The target is a pilin assembly protein from Pseudomonadota.

Target sequence: MKIRDLTREWERHAKGRVTRNTYAVHLPLEDAARLAALEEMYPKRRAEDLITDLLSAALEELEASLPYRQGSEVIAEDEQGDPMYEDAGPTPRYLELSRQHLQAMLDQEDGTAGQ

Starting minibinder: SEEEEKEKEVEEEYERIKKFIEREVEKGKEGMSLEKVEKILLTRAKQLENQAIEEGVRKLAIEKYKKLKKLIEKALEELKKQ

Modelled complex:
């Protein structure tokens, strides 16, 4: 690995940080059974790695499924020159909340009393 | 072939959308508020994502839309540094 590639790998690890707090959940039995099967099939993976990977993939897919809903205000022209309307669907609020919580979590990890 | 024509059309659409992104980023460099540029780019990204899913576009076309979304996110991050 070249030195220039090493710094890129370090940045990727920093951006892949996990919370210090845990989430305690009771899973549906069928889902717990599925996870147990995956643990047997892929014994080099820890259960928490399976859970975090699956959750990240599910959240990305959920976000993609959120609908665009044409609002009433034209905010720009698109690449074809047609009027482009604001998104009156759930995505703008979801993204705003997600960014606010992420920033709060990052501030908590980087900051201590007396930063 | 019909498949080749569809792939060419998808690539042309990708290039038009890329130029749209570059245009809006340039407006941000020229004084349009970061909030407005972000709203425009994120709105277009969501429209394109929904269209690709609803139309059942080929996996390659969906991957191009994902690349455009990442380009938008990177461009917005760059503008925040101003």
């Amino acid at each position: 690995m070249k030195i220039r590639d090493l710094t890129r790998e370090w940045e990727r690890h920093a951006k892949g940080r996990v919370t210090r707090n845990t989430y305690a959940v009771h899973l549906p039995l069928e889902d717990a059974a599925r996870l147990a099967a995956l643990e047997e099939m892929y014994p080099k993976r820890r259960a928490e790695d399976l859970i975090t990977d699956l959750l990240s993939a599910a959240l990305e897919e959920l976000e993609a499924s959120l609908p665009y809903r044409q609002g009433s205000e034209v905010i720009a022209e698109d690449e074809q020159g047609d009027p482009m309307y604001e998104d009156a669907g759930p995505t703008p609020r979801y993204l705003e909340l997600s960014r606010q919580h992420l920033q709060a979590m990052l501030d908590q990890e980087d900051g201590t009393a007396g930063q | 072939s019909e498949e080749e024509e569809k792939e060419k059309e998808v690539e042309e659409e990708y290039e038009r959308i890329k130029k749209f992104i570059e245009r809006e980023v340039e407006k941000g460099k020229e004084g349009m508020s970061l909030e407005k540029v972000e709203k425009i780019l994120l709105t277009r990204a969501k429209q394109l994502e929904n269209q690709a899913i609803e139309e059942g576009v080929r996996k390659l076309a969906i991957e191009k839309y994902k690349k455009l979304k990442k380009l938008i996110e990177k461009a917005l991050e760059e503008l925040k540094k101003q």

All structures and binding outcomes here come from computation rather than measurement.

## Round 1: Lys46→Ala

Engagement of the target is predicted to wane with the binder replacement Lys46→Ala. From helix 2, the lysine hydrogen-bonds to the backbone of target Glu63, Ala64 and Leu66 and lies against target Leu66, Tyr68 and Thr91. Alanine keeps only the Tyr68 contact, and binder Arg44 also leaves target Asp78. An ammonium group suits a cluster of backbone carbonyls, and losing it probably explains the result. The starting design remains the incumbent.

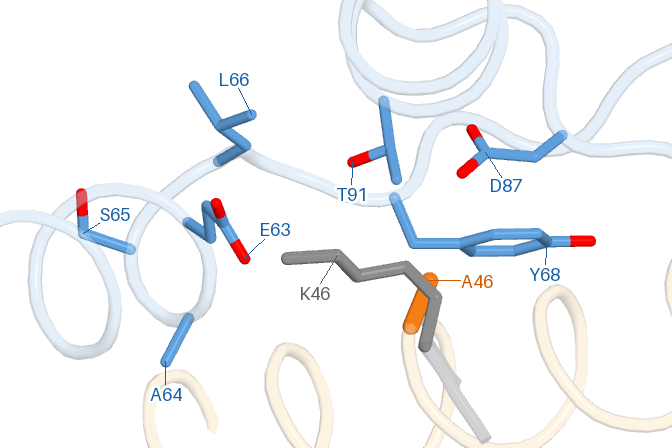
Lys46→Ala, with the old side chain gray, the new one orange, and target residues including Glu63, Ala64, Leu66 and Tyr68 blue. Throughout, dashed lines are the polar contacts of just the one model drawn; some don't hold up in repeat predictions, and the text doesn't count them.

## Round 2: Leu42→Tyr

Following Leu42→Tyr, the target is expected to be bound better than by the incumbent. The leucine, in helix 2, only grazes target Leu95, whereas the larger ring settles against it. Binder Tyr65 also gains packing and a hydrogen bond with target Glu63.

These gains apparently outweigh the costs: binder Glu13 comes near the like-charged target Glu79, and binder Ile17, Lys39 and Arg44 lose their packing with target Glu79, Ile75 and Asp78, respectively. Tyr42 is carried forward.

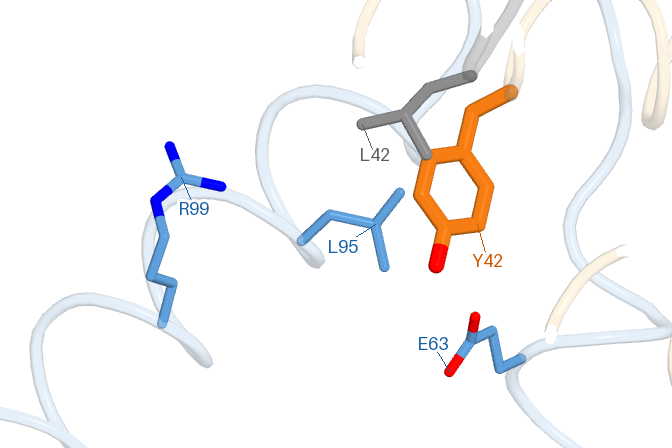
Leu42→Tyr beside target Glu63, Leu95 and Arg99.

## Round 3: Arg44→Glu

With Arg44→Glu, the modelled binder holds the target far less tightly. This helix 2 arginine forms a salt bridge with target Glu79 and rests on target Met84. The variant cannot be placed reliably on the target, so there are no new contacts to interpret. Repulsion is a plausible cause, since the replacement would put a carboxylate beside an acidic target loop. Arg44 stays.

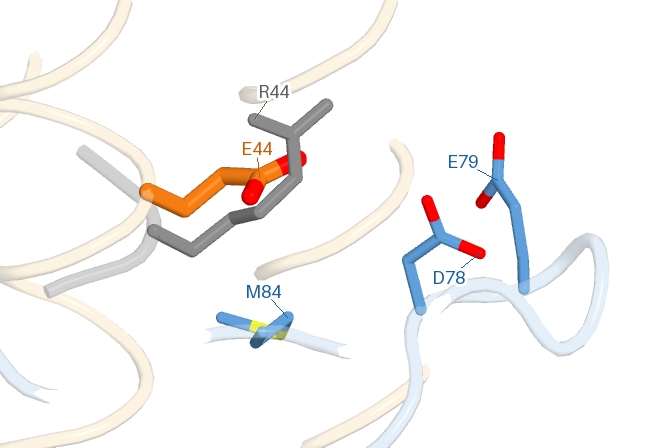
Arg44→Glu with target Asp78, Glu79 and Met84.

## Round 4: Lys46→Thr

Owing to Lys46→Thr, the predicted complex weakens greatly. Threonine touches target Tyr68 but gives up target Thr91 and the backbone hydrogen bonds. Binder Tyr65 also loses target Ala64, and binder Lys66 its salt bridge with target Glu61. New salt bridges from binder Lys39 and Arg44 to target Glu86 and Asp78 do not compensate. A short polar group seems no substitute for lysine's reach and charge, and the incumbent stands.

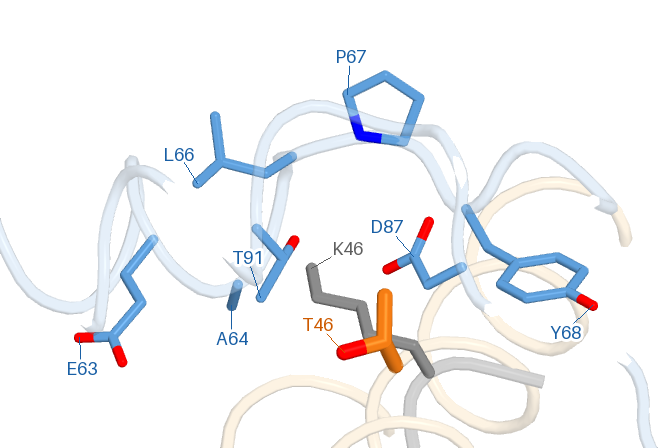
Lys46→Thr among target Glu63, Ala64, Leu66, Tyr68 and Thr91.

## Round 5: Tyr65→His

The computed effect of Tyr65→His on binding is strongly unfavorable. From helix 3, the tyrosine hydrogen-bonds to target Glu63 and lies across both it and target Ala64. Histidine keeps a hydrogen bond but loses the packing, which suggests that the larger ring's surface matters. More distant changes may contribute too, including loss of the salt bridge between binder Glu38 and target Arg99. Tyr65 is retained.

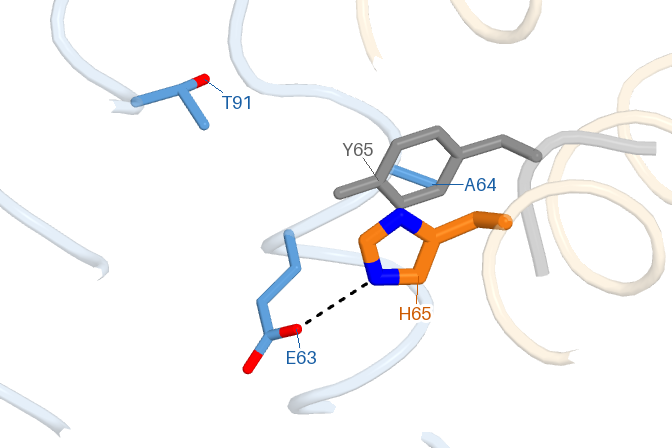
Tyr65→His near target Glu63, Ala64 and Thr91.

## Round 6: Lys46→Ala alongside Tyr42

For Lys46→Ala, now made in the Tyr42 incumbent, the predicted outcome is a large loss of affinity. The hydrogen bonds to the target backbone again disappear, and alanine merely brushes target Tyr68 and Asp87. Binder Tyr65 also loses its hydrogen bond to target Glu63. Threonine at position 46 disturbs that tyrosine as well, so the lysine may help seat this whole patch. The incumbent keeps Lys46.

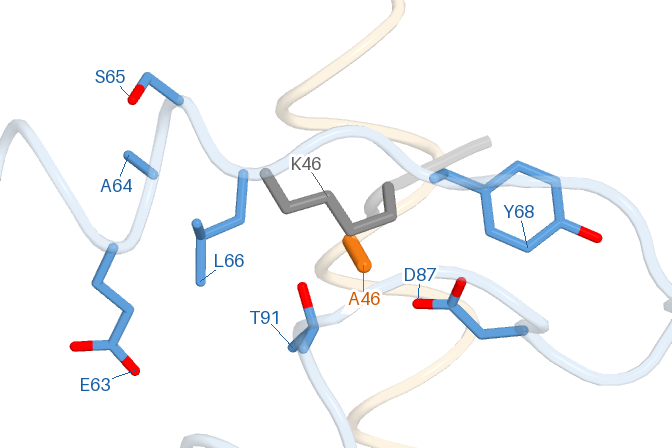
Lys46→Ala with target Glu63, Ala64, Leu66, Tyr68 and Asp87.

## Round 7: Asn50→Thr

Engagement of the target is predicted to intensify with Asn50→Thr. This helix 2 asparagine hydrogen-bonds to the target backbone in the starting design, but in the incumbent it only leans on target Tyr68. Threonine keeps that contact and adds a hydrogen bond to the Tyr68 backbone, perhaps because its shorter side chain places a polar group at a better distance.

Nearby, binder Thr43 gains contact with target Tyr68 as binder Lys46 loses it, and binder Ile62 meets target Ala64. Thr50 joins Tyr42 in the incumbent.

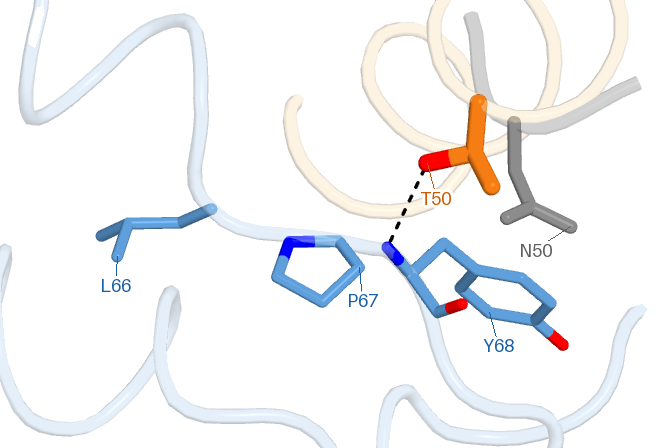
Asn50→Thr beside target Leu66, Pro67 and Tyr68.

## Round 8: Arg58→Tyr

Following Arg58→Tyr, the target is expected to be bound about as well as by the incumbent. The arginine, in helix 3, makes only glancing contact with target Ser65, and tyrosine finds no consistent partner. Little seems to be at stake here in this design, and the replacement is not kept.

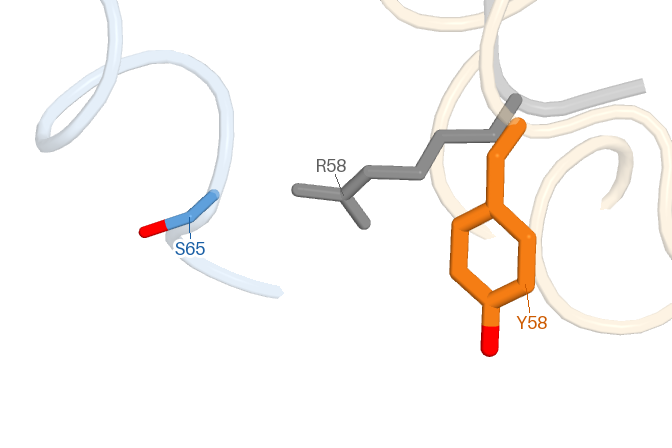
Arg58→Tyr with target Ser65.

## Round 9: Lys69→Arg

With Lys69→Arg, the modelled binder holds the target about as tightly as before. The helix 3 lysine lies against target Glu63 and forms a salt bridge with it. Arginine preserves the bridge without the packing, so either positive side chain appears to serve. Lys69 stays.

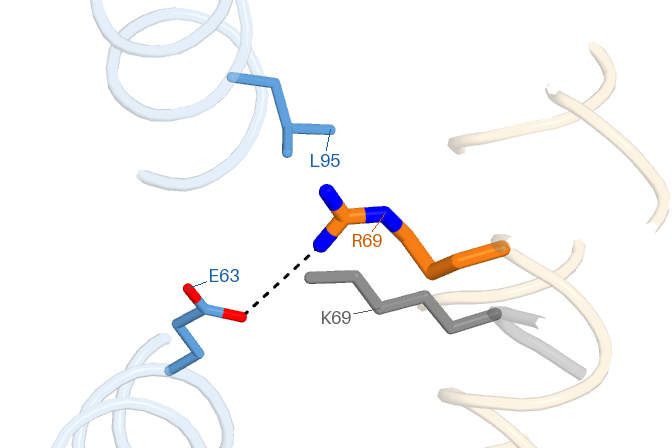
Lys69→Arg near target Glu63 and Leu95.

## Round 10: Arg44→Lys

Arg44→Lys weakens the predicted complex substantially. Lysine still rests on target Met84 but, despite its charge, does not form the salt bridge with target Glu79. Binder Phe20 also loses contact with that glutamate, while binder Arg23 gains it. Taken with round 3, this suggests that the site needs the length and broad hydrogen-bonding head of arginine as well as a positive charge. The incumbent is unchanged.

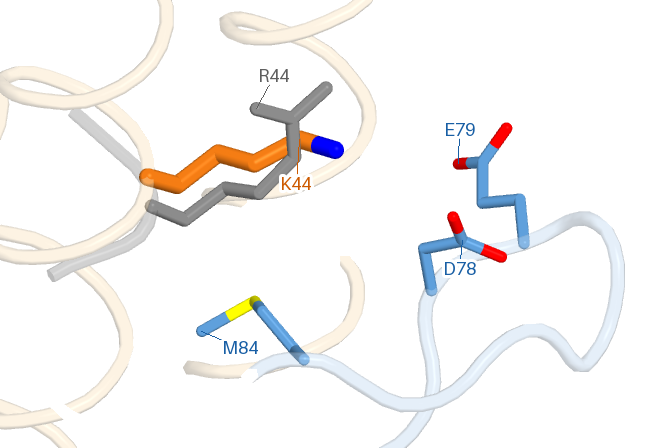
Arg44→Lys with target Asp78, Glu79 and Met84.

## Round 11: Ile40→Phe

The computed verdict on Ile40→Phe is strongly unfavorable for binding. The helix 2 isoleucine sits on Ala76 and Met84 in the target's strands, and phenylalanine keeps both while also reaching target Asp78. Helix 1, however, loses contacts: binder Arg16 comes off target Glu79, binder Phe20 leaves target Asp78, and binder Arg23 drops its hydrogen bond to the backbone of target Glu77. The bulky ring probably gains its extra contact by crowding its neighbours. Ile40 is retained.

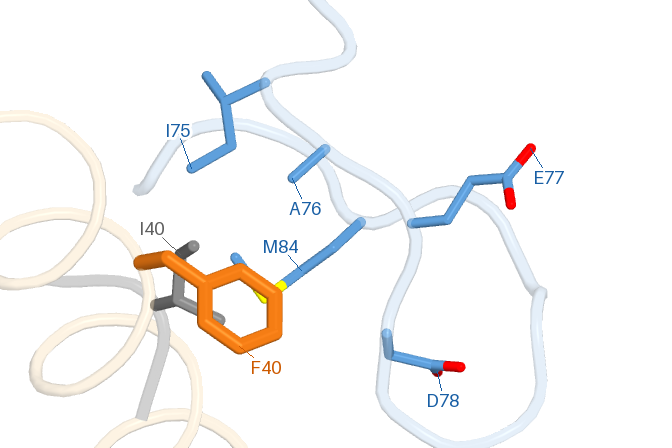
Ile40→Phe among target Ala76, Glu77, Asp78 and Met84.

## Round 12: Glu38→Leu

For Glu38→Leu, the prediction is a large loss of affinity. The helix 2 glutamate forms a salt bridge with target Arg99, whereas leucine has no lasting contact and the binder docks differently. A hydrophobic side chain may be ill suited to this charged spot, but with the whole pose altered, the loss cannot be assigned to the salt bridge alone. Glu38 stays.

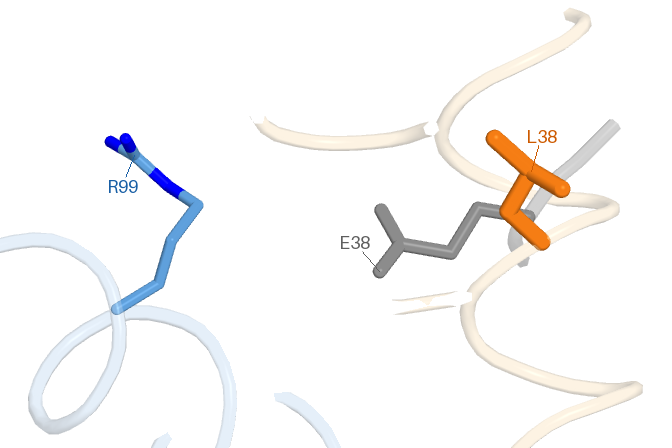
Glu38→Leu with target Arg99.

## Round 13: Glu49→Thr

Predicted engagement of the target grows stronger with Glu49→Thr. The helix 2 glutamate lies against target Ala64, which threonine scarcely reaches, so the local contact does not explain the gain. The new interactions are on helix 3, where binder Arg58 hydrogen-bonds to target Ser65 and binder Ile62 meets target Glu61. A smaller, uncharged residue may let this acidic target helix settle closer. Thr49 is carried forward with Tyr42 and Thr50.

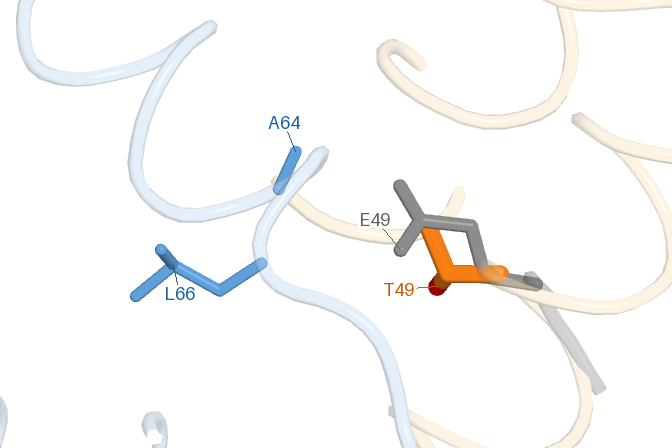
Glu49→Thr beside target Ala64 and Leu66.

## Round 14: Glu38→Arg

Following Glu38→Arg, binding is expected to be about as good as the incumbent's. The salt bridge to target Arg99 gives way to an arginine lying against it, like charges close together, and binder Lys46 loses its packing with target Leu66. Binder Glu35, however, now pairs with target Arg99, which may offset the cost. Position 38 therefore seems not to require an acid, although the leucine result warns against treating it as indifferent. The replacement is not adopted.

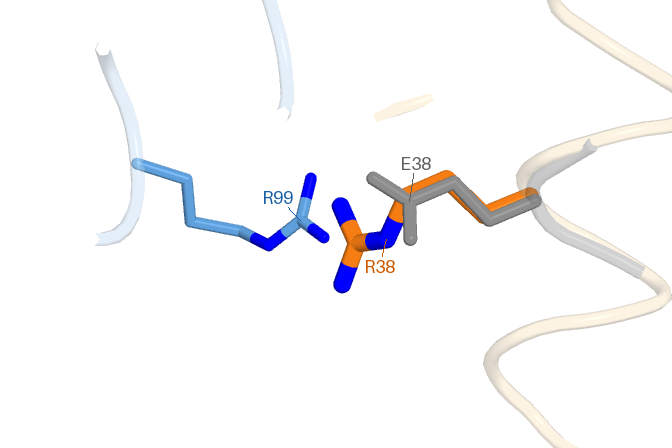
Glu38→Arg with target Arg99.

## Round 15: Thr50→Ser

With Thr50→Ser, the modelled binder grips the target about as firmly as the incumbent does. Serine preserves the hydrogen bond to the backbone of target Tyr68 and fits against target Pro67 and Tyr68. The short reach to a hydroxyl, which both residues share, appears to matter more than threonine's methyl group. Thr50 remains.

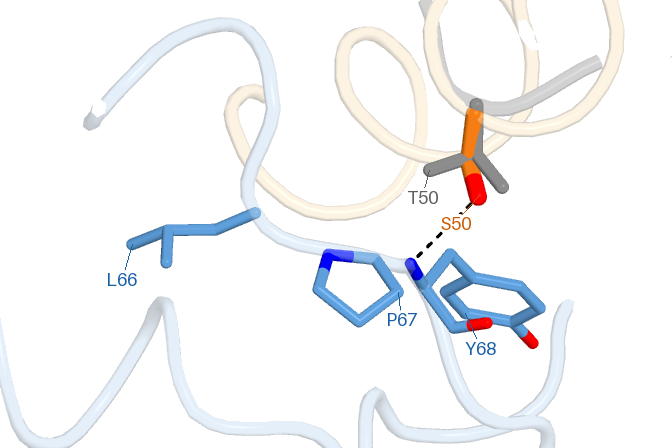
Thr50→Ser beside target Leu66, Pro67 and Tyr68.

## Round 16: Glu73→Met

After Glu73→Met, the predicted complex stays about as strong as before. The helix 3 glutamate forms a salt bridge with target Arg99, while methionine makes no persistent contact, and binder Lys46 again loses its packing with target Leu66. The bridge seems dispensable, possibly because binder Glu38 still pairs with the same arginine. Glu73 is kept.

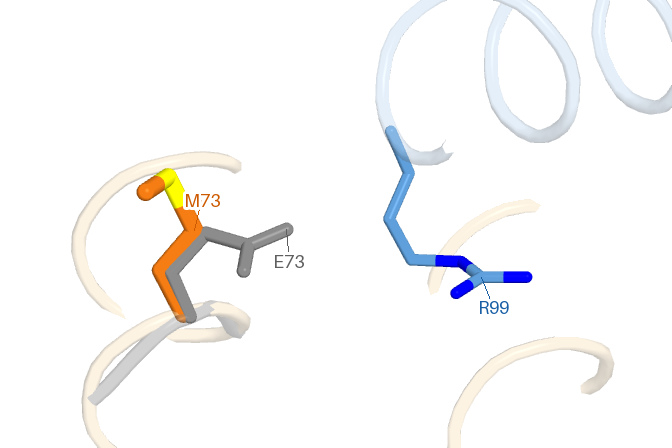
Glu73→Met with target Arg99.

## The final design

The best design is that of round 13, carrying Leu42→Tyr + Glu49→Thr + Asn50→Thr. It is predicted to bind far better than the starting design, and its interface is modelled with confidence.

Final sequence: SEEEEKEKEVEEEYERIKKFIEREVEKGKEGMSLEKVEKILYTRAKQLTTQAIEEGVRKLAIEKYKKLKKLIEKALEELKKQ

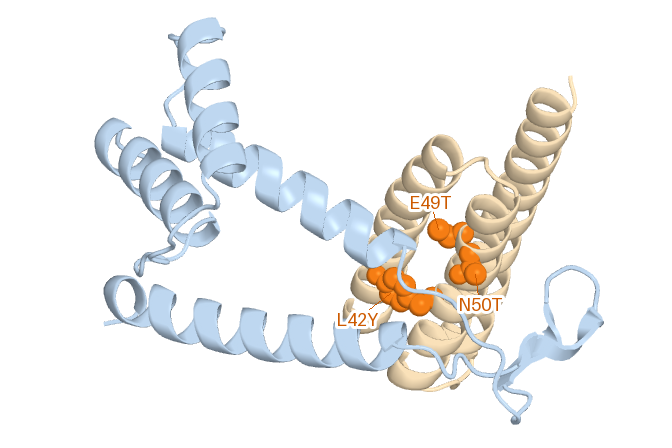
The final complex, with the target pale blue, the binder pale orange, and side chains that differ from the start shown as orange spheres.

## What the target wants

The predictions favor a binder anchored through helix 2, with lysine at position 46 to reach the backbone of target Glu63, Ala64 and Leu66, and arginine at 44 to pair with target Glu79 while resting on target Met84. Around these, they favor side chains sized to their sites: isoleucine at 40 against the target's strands, tyrosine at 42 on target Leu95, and tyrosine at 65 across target Glu63 and Ala64. Binder position 50 does well with threonine or serine bonded to the backbone of target Tyr68, and position 49 prefers threonine to glutamate.

Other binder positions look more tolerant. Lysine and arginine both serve at 69, and the salt bridge from 73 can be spared. Position 58 accepts tyrosine, though that result predates its closer contacts with target Glu61 and Ser65.

The replacements to avoid, on these predictions, are a short side chain at binder position 46, an acid or even lysine at 44, the bulkier phenylalanine at 40, the smaller histidine at 65, and leucine at 38, where the charged glutamate and arginine are both accepted.